Student: What chemical problem does this site pose for a nanobody? Here are the sequences.

Target: MKERKCLECSEVIYGRSDKKFCSDQCRNTFNNRTNSISNTYIRKVNYIIRKNRKILEESLENSEKDAIRINRKKLIDKGFNFDYYTNIYKTQNNKYYYFSYEYGFTKIDDEYYTVVLRREYLNE

Starting nanobody: QVQLVESGGGLVQAEGSLRLSCLVSGDIKNLGLMGWYRQAPGKQREFVARIAVSGKILYADSVRGRFTISKDNSKKTLYLQMGSLQPEDTAVYYCRLLDIDPYWGQGTQVTVSS

Tutor: The target, a DUF2116 family Zn-ribbon domain-containing protein from unclassified Bacteroidota, presents an acidic helix and loop beside strands with aromatic and aliphatic side chains, with arginines nearby. A binder has to cover the greasy part without stranding charges or backbone groups. All structures and outcomes here are computed predictions, not measurements.

Numbering is sequential along each chain, not by an antibody scheme. Each step makes mutations in the template, the best binder so far.

Student: Summarise the binding consequence of serine 54 to histidine with leucine 98 to asparagine.

Tutor: Reduced binding is predicted. In the template, Ser54 in CDR2 hydrogen-bonds to the target's Glu61, and Leu98 in CDR3 rests against its Asp66. The variant has no reliable placement on the target, so its new contacts are unknown.

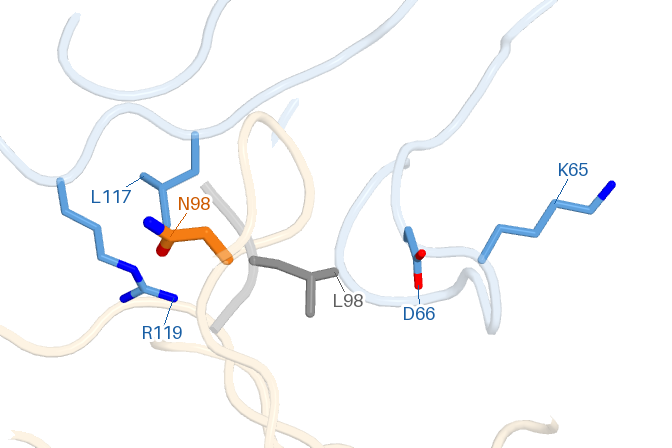
Leucine 98 to asparagine, overlaid on the template's pose near target Asp66 and Arg119, with the old side chain gray, the new one orange and target residues blue. In every panel, a dashed line is a polar contact in that particular model; the text goes by what most predictions agree on, which may be fewer bonds.

Student: What does arginine 50 to glutamate, with isoleucine 100 to methionine, do to affinity?

Tutor: It reduces predicted affinity. Arg50 in CDR2 hydrogen-bonds to the target's backbone at Leu60, Glu61, Ser63 and Lys65, while Ile100 in CDR3 nestles against target Tyr89, Tyr97, Val116 and Arg118. The variant's position is uncertain, but glutamate cannot donate those bonds and may be repelled by this acidic stretch.

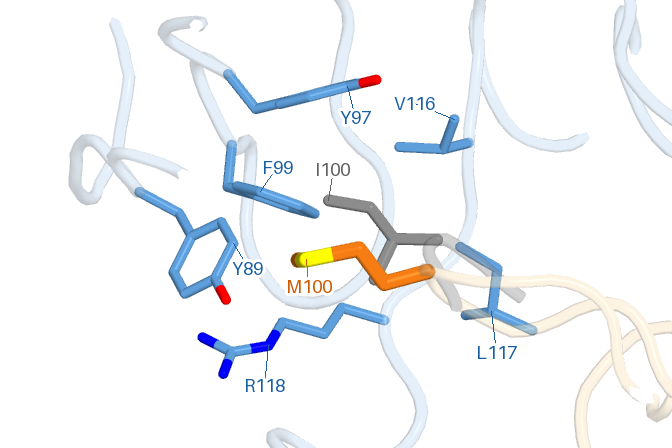
Isoleucine 100 to methionine, overlaid on the template's pose near target Tyr89, Tyr97 and Val116.

Student: Is leucine 98 to glycine tolerated alongside aspartate 99 to glutamate?

Tutor: No, predicted affinity falls. Glycine removes the side chain that meets target Asp66. Glutamate lengthens the binder's Asp99, which lies against target Arg118 and Arg119 and bonds to the latter's backbone. No dependable complex emerges to show which matters.

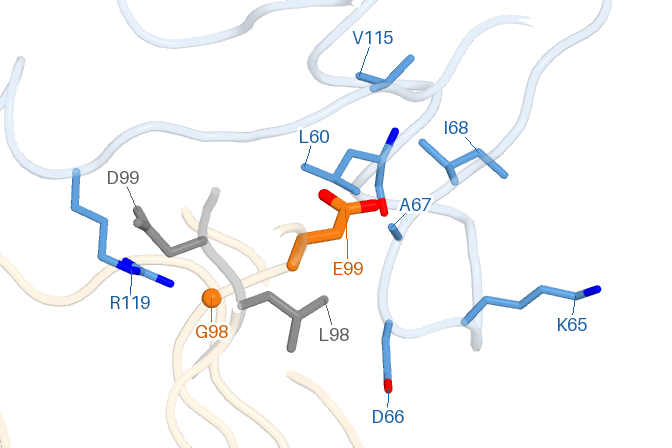
Leucine 98 to glycine and aspartate 99 to glutamate, overlaid on the template's pose near target Asp66 and Arg119.

Student: True or false: leucine 98 to asparagine with aspartate 99 to phenylalanine would cost some binding.

Tutor: True, by prediction. Phenylalanine cannot make the side-chain hydrogen bond to the backbone of target Arg119, and asparagine puts a polar group in leucine's place by target Asp66. How the variant sits is unresolved.

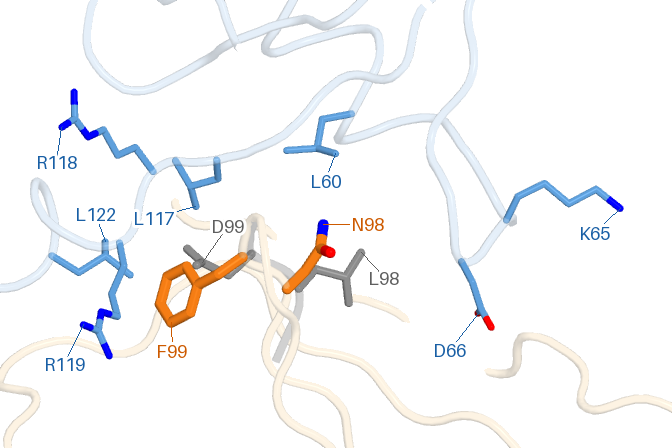
Leucine 98 to asparagine and aspartate 99 to phenylalanine, near target Asp66, Arg118 and Arg119.

Student: Is binding impaired by isoleucine 28 to leucine with lysine 56 to arginine?

Tutor: Yes, it is predicted to be impaired. Ile28 in CDR1 leans on target Arg119, and Lys56 in CDR2 hydrogen-bonds to target Asn62. Both mutations are conservative, yet the variant finds no convincing fit, and the contacts don't explain why.

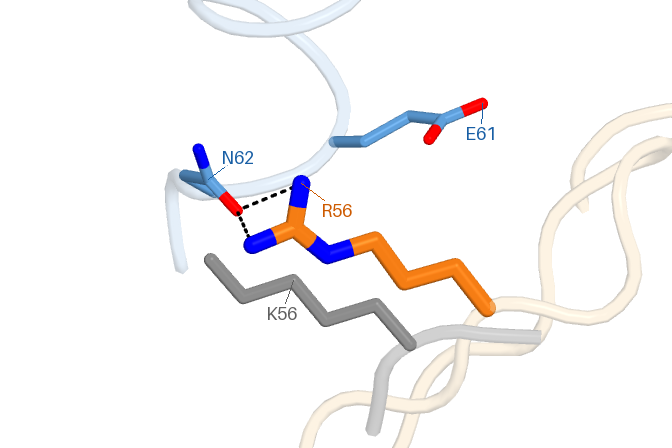
Lysine 56 to arginine, near target Glu61 and Asn62.

Student: Summarise the effect of leucine 97 to arginine with isoleucine 100 to methionine.

Tutor: Weaker predicted binding. Leu97 in CDR3 lies against target Arg119, so an arginine could bring like charges together. Methionine puts a more flexible chain against the target's strands. With no trustworthy arrangement, either explanation is only an inference.

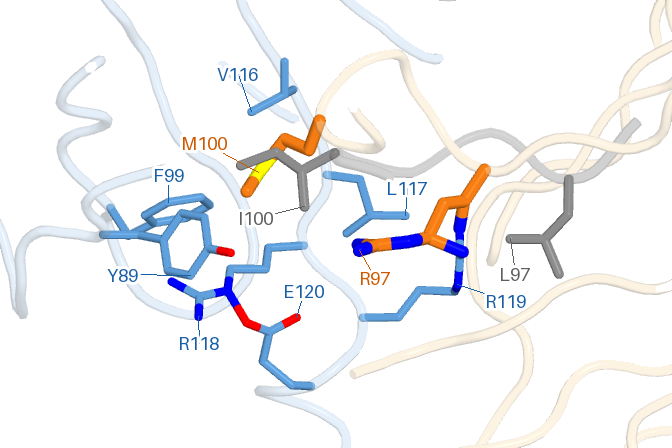
Leucine 97 to arginine and isoleucine 100 to methionine, near target Tyr89, Val116 and Arg119.

Student: What happens to affinity with leucine 33 to tryptophan and aspartate 99 to glutamine?

Tutor: It is expected to drop. Leu33 in CDR1 makes hydrophobic contact with target Leu60 and Leu117, where tryptophan may be too bulky. Glutamine removes a negative charge beside the target's arginines. The variant's docking remains unclear.

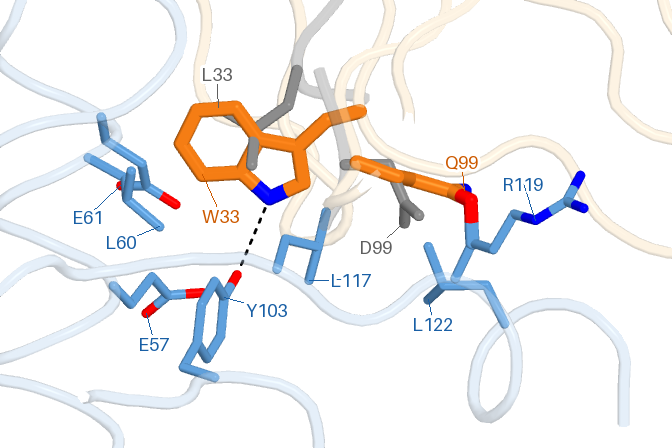
Leucine 33 to tryptophan and aspartate 99 to glutamine, near target Leu60, Leu117 and Arg119.

Student: Is glycine 32 to lysine tolerated together with isoleucine 100 to valine?

Tutor: No, some predicted affinity is lost. Gly32 has no lasting contact with the target, though replacing it could restrict CDR1's shape. Valine trims the side chain facing the target's tyrosines. The variant has no credible binding geometry, so blame stays unassigned.

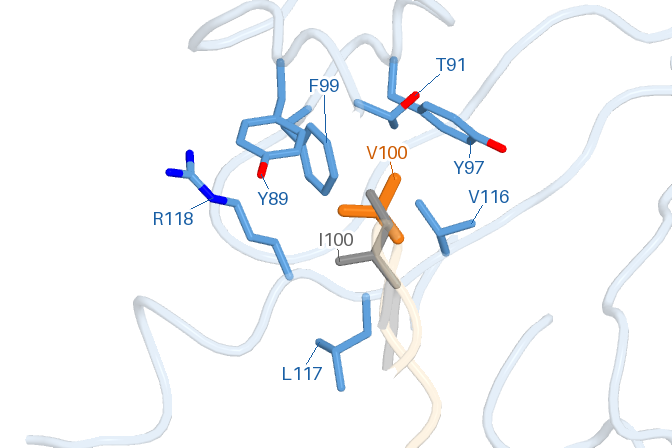
Isoleucine 100 to valine, near target Tyr89, Tyr97 and Val116.

Student: True or false: leucine 98 to phenylalanine with aspartate 99 to glutamate would weaken binding.

Tutor: True in the models. Both side chains grow, one by target Asp66 and the other by target Arg119. Crowding is conceivable, but the complex is too uncertain to show it.

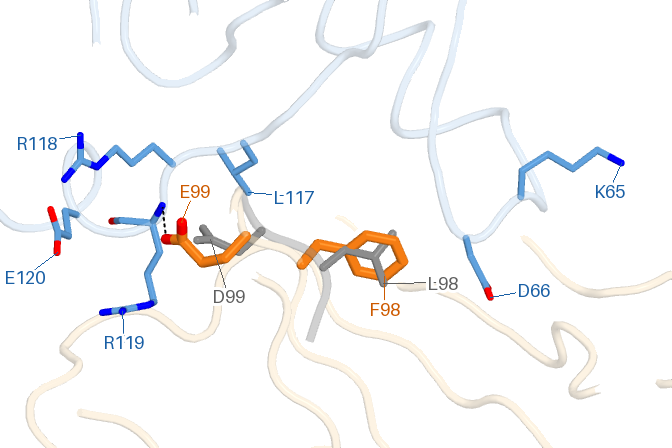
Leucine 98 to phenylalanine and aspartate 99 to glutamate, near target Asp66 and Arg119.

Student: Does aspartate 27 to asparagine with serine 54 to glutamine impair binding?

Tutor: Yes, predicted binding suffers. Asp27 in CDR1 has no steady target partner, and glutamine could in principle keep serine's hydrogen bond to target Glu61. The variant is not placed reliably, and the old contacts offer no clear reason.

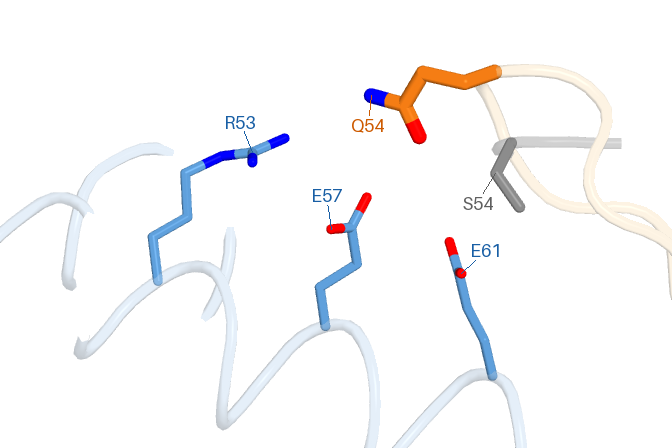
Serine 54 to glutamine, near target Arg53, Glu57 and Glu61.

Student: Summarise the consequence of glycine 32 to arginine with aspartate 99 to glycine.

Tutor: Reduced binding is computed, again without a well-defined complex. CDR1 gains a large charged group where it had no steady contact, while CDR3 loses the side chain bonded to target Arg119. Their effects cannot be separated.

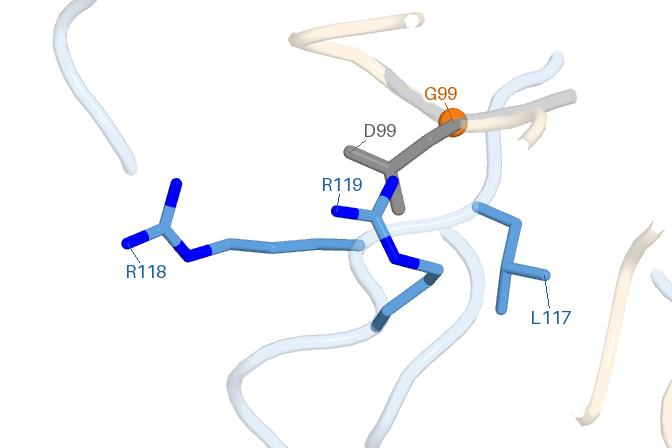
Aspartate 99 to glycine, near target Leu117, Arg118 and Arg119.

Student: What do serine 54 to arginine and leucine 98 to aspartate do to affinity?

Tutor: They raise predicted affinity, and this variant becomes the template. Where serine bonded to target Glu61, Arg54 forms salt bridges with target Glu57 and Glu102, which plausibly outweigh its closeness to the target's positive Arg53. Asp98 leaves target Asp66 and only grazes the surface. That target aspartate gains a salt bridge from the binder's Arg45 and a backbone bond from its Arg96, but loses the bond from its Tyr37. Neither mutation earns the credit alone.

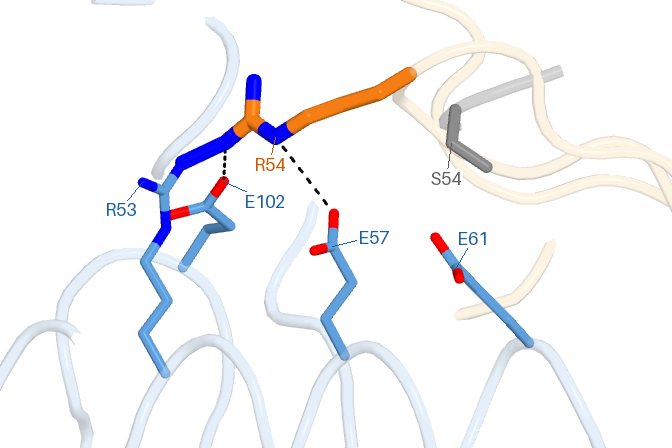
Serine 54 to arginine, near target Arg53, Glu57, Glu61 and Glu102.

Student: Is arginine 50 to lysine, with aspartate 99 to glycine, tolerated?

Tutor: Yes, and predicted affinity even improves greatly, so both are carried forward. Lys50 keeps the backbone bonds to target Leu60 and Ser63 but drops the one to Lys65. Gly99 gives up a salt bridge and hydrogen bond to target Arg119, while the backbone of the binder's Asp98 now bonds to that residue. Lost contacts don't explain such a gain, though glycine may let CDR3 settle differently. It fared worse in its earlier pairing, so context seems to matter.

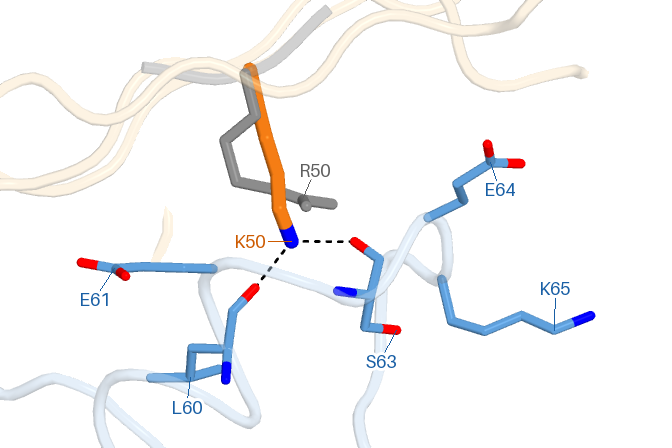
Arginine 50 to lysine, near target Leu60, Ser63 and Lys65.

Student: True or false: leucine 58 to isoleucine with leucine 97 to valine would cost binding.

Tutor: True, and the predicted loss is large. Ile58 in CDR2 still meets target Asn62, and Val97 still meets target Arg119. The binder's Tyr103 gains contact with that arginine, while its Lys56 no longer rests on target Glu61. These shifts hardly explain the drop, although both new side chains branch closer to the backbone and may fit less well.

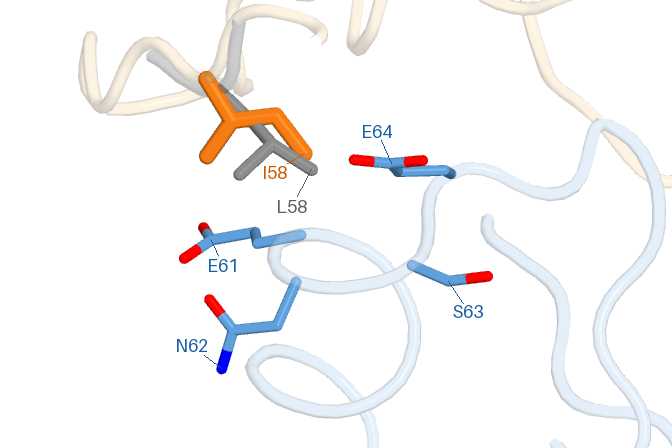
Leucine 58 to isoleucine, near target Glu61, Asn62 and Glu64.

Student: Is binding impaired by lysine 50 to arginine with isoleucine 100 to valine?

Tutor: Yes, severely, according to the prediction. Arg50 regains the backbone bond to target Lys65, so an extra hydrogen bond is no guarantee. Val100 keeps the backbone pairing with target Leu117 but loses touch with target Tyr89 and Phe99. Thinner hydrophobic contact here, or arginine's bulk, could be responsible.

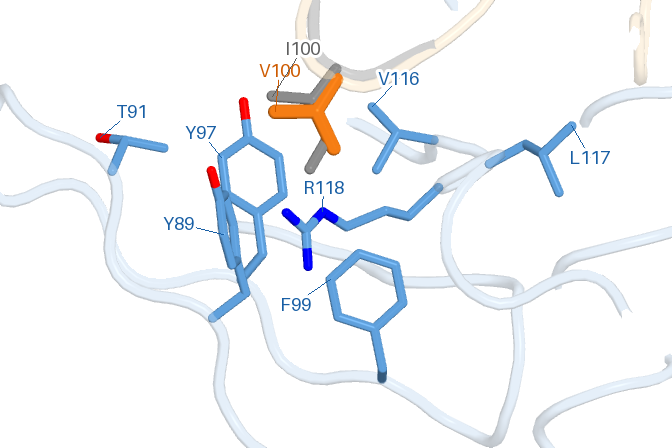
Isoleucine 100 to valine, near target Tyr89, Tyr97, Phe99 and Leu117.

Student: Summarise the effect of asparagine 30 to tyrosine with leucine 31 to tyrosine.

Tutor: Much weaker predicted binding. In the template's CDR1, Asn30 touches target Leu122 and Leu31 just brushes target Arg119. Adjacent aromatic rings may crowd or reshape the loop, but no secure placement is available to check.

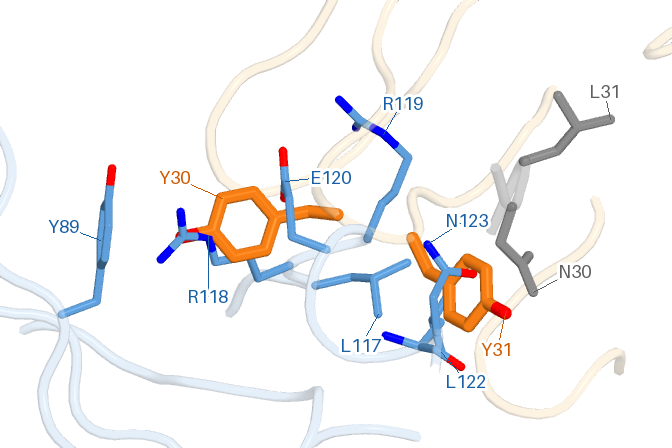
Asparagine 30 to tyrosine and leucine 31 to tyrosine, overlaid on the template's pose near target Arg119 and Leu122.

Student: What does aspartate 98 to histidine, with isoleucine 100 to valine, do to affinity?

Tutor: It raises predicted affinity, giving a new template. His98 keeps the backbone bond to target Arg119, and now also lies against target Asp66 and bonds to its backbone. Removing a negative charge near that aspartate plausibly helps. Val100 loses target Phe99 but this time retains Tyr89, so valine can be accommodated, though its own contribution is unknown.

Elsewhere, the binder's Tyr37 and Asp101 gain hydrogen bonds with target Glu64 and Arg119 respectively. Its Lys29 parts from target Asn123, and its Arg96 no longer presses against Asp66.

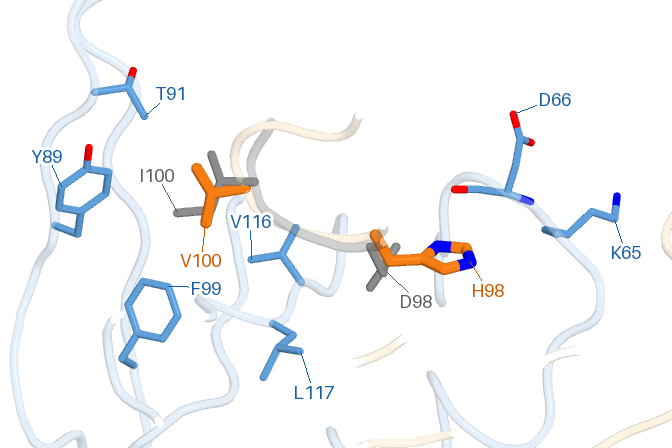
Aspartate 98 to histidine and isoleucine 100 to valine, near target Asp66, Tyr89, Phe99 and Val116.

Student: Is leucine 31 to phenylalanine tolerated with leucine 33 to proline?

Tutor: No, predicted affinity falls sharply, and the variant has no clear seat on the target. Leu31 only skims target Arg119, but Leu33 supplies hydrophobic contact with target Leu60. Proline may remove that contact and distort the backbone, while phenylalanine adds bulk.

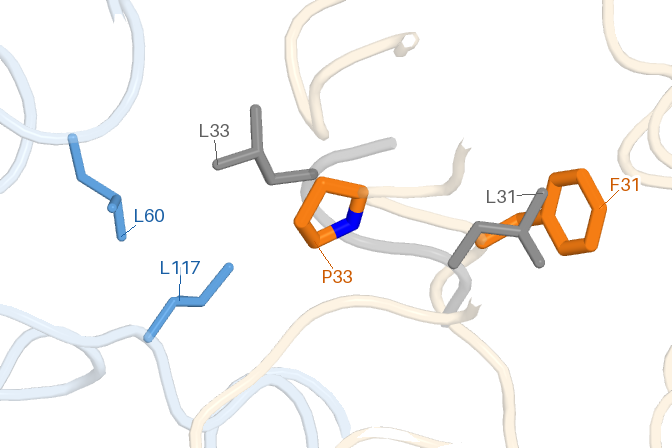
Leucine 31 to phenylalanine and leucine 33 to proline, near target Leu60 and Leu117.

Student: True or false: alanine 52 to tyrosine with lysine 56 to asparagine would cost binding.

Tutor: True, with a large predicted loss. Ala52 in CDR2 sits against target Glu61, where tyrosine may lack room. The template's Lys56 forms a salt bridge with that glutamate and a hydrogen bond to target Asn62, and neutral asparagine cannot keep the salt bridge. The variant's own contacts are undetermined.

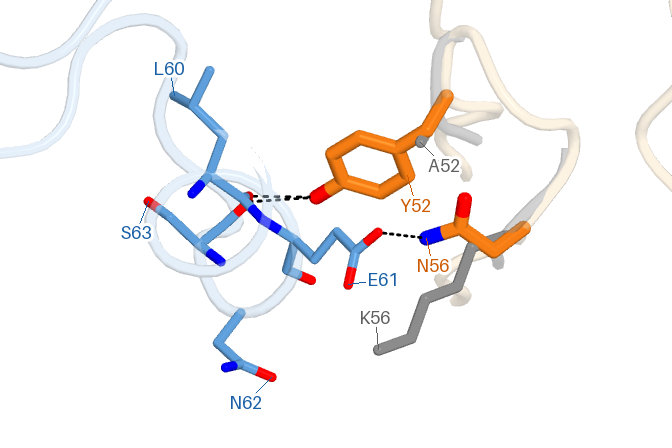
Alanine 52 to tyrosine and lysine 56 to asparagine, near target Glu61 and Asn62.

Student: Which design is best overall?

Tutor: The template carrying Lys50, Arg54, His98, Gly99 and Val100. It is predicted to bind far better than the start, with moderate confidence in the interface.

Its sequence: QVQLVESGGGLVQAEGSLRLSCLVSGDIKNLGLMGWYRQAPGKQREFVAKIAVRGKILYADSVRGRFTISKDNSKKTLYLQMGSLQPEDTAVYYCRLHGVDPYWGQGTQVTVSS

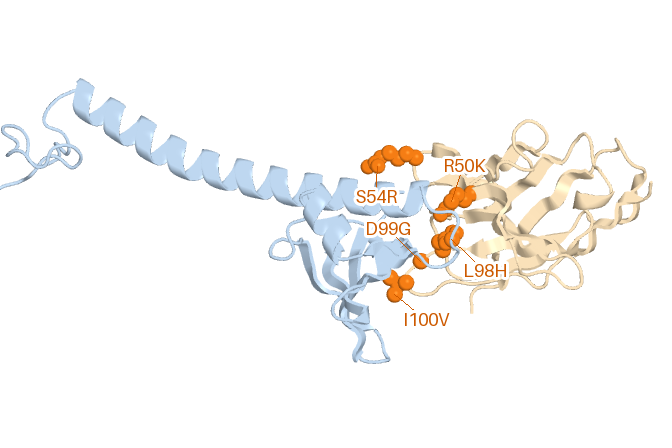
The whole final complex, with the target pale blue, the binder pale orange and side chains that differ from the start as orange spheres.

Student: So what does this target want from a binder?

Tutor: The predictions favor positive side chains in CDR2 facing the target's acidic helix and loop. The binder's Arg54 reaches target Glu57 and Glu102, its Lys56 pairs with Glu61, and its Lys50 donates to the backbone of Leu60 and Ser63.

In CDR3, they favor histidine at 98 beside target Asp66, glycine at 99 in this setting, and a branched aliphatic residue at 100. That residue covers target Tyr89, Tyr97 and Val116 while its backbone pairs with Leu117. Leucines at binder positions 33, 58 and 97 are worth keeping against target Leu60, Asn62 and Arg119 respectively.

They disfavor bulky residues or proline across binder positions 30 to 33, glutamate at 50, a large ring at 52, loss of charge at 56 and arginine at 97. Since every mutation comes paired, these preferences are inferences from combinations.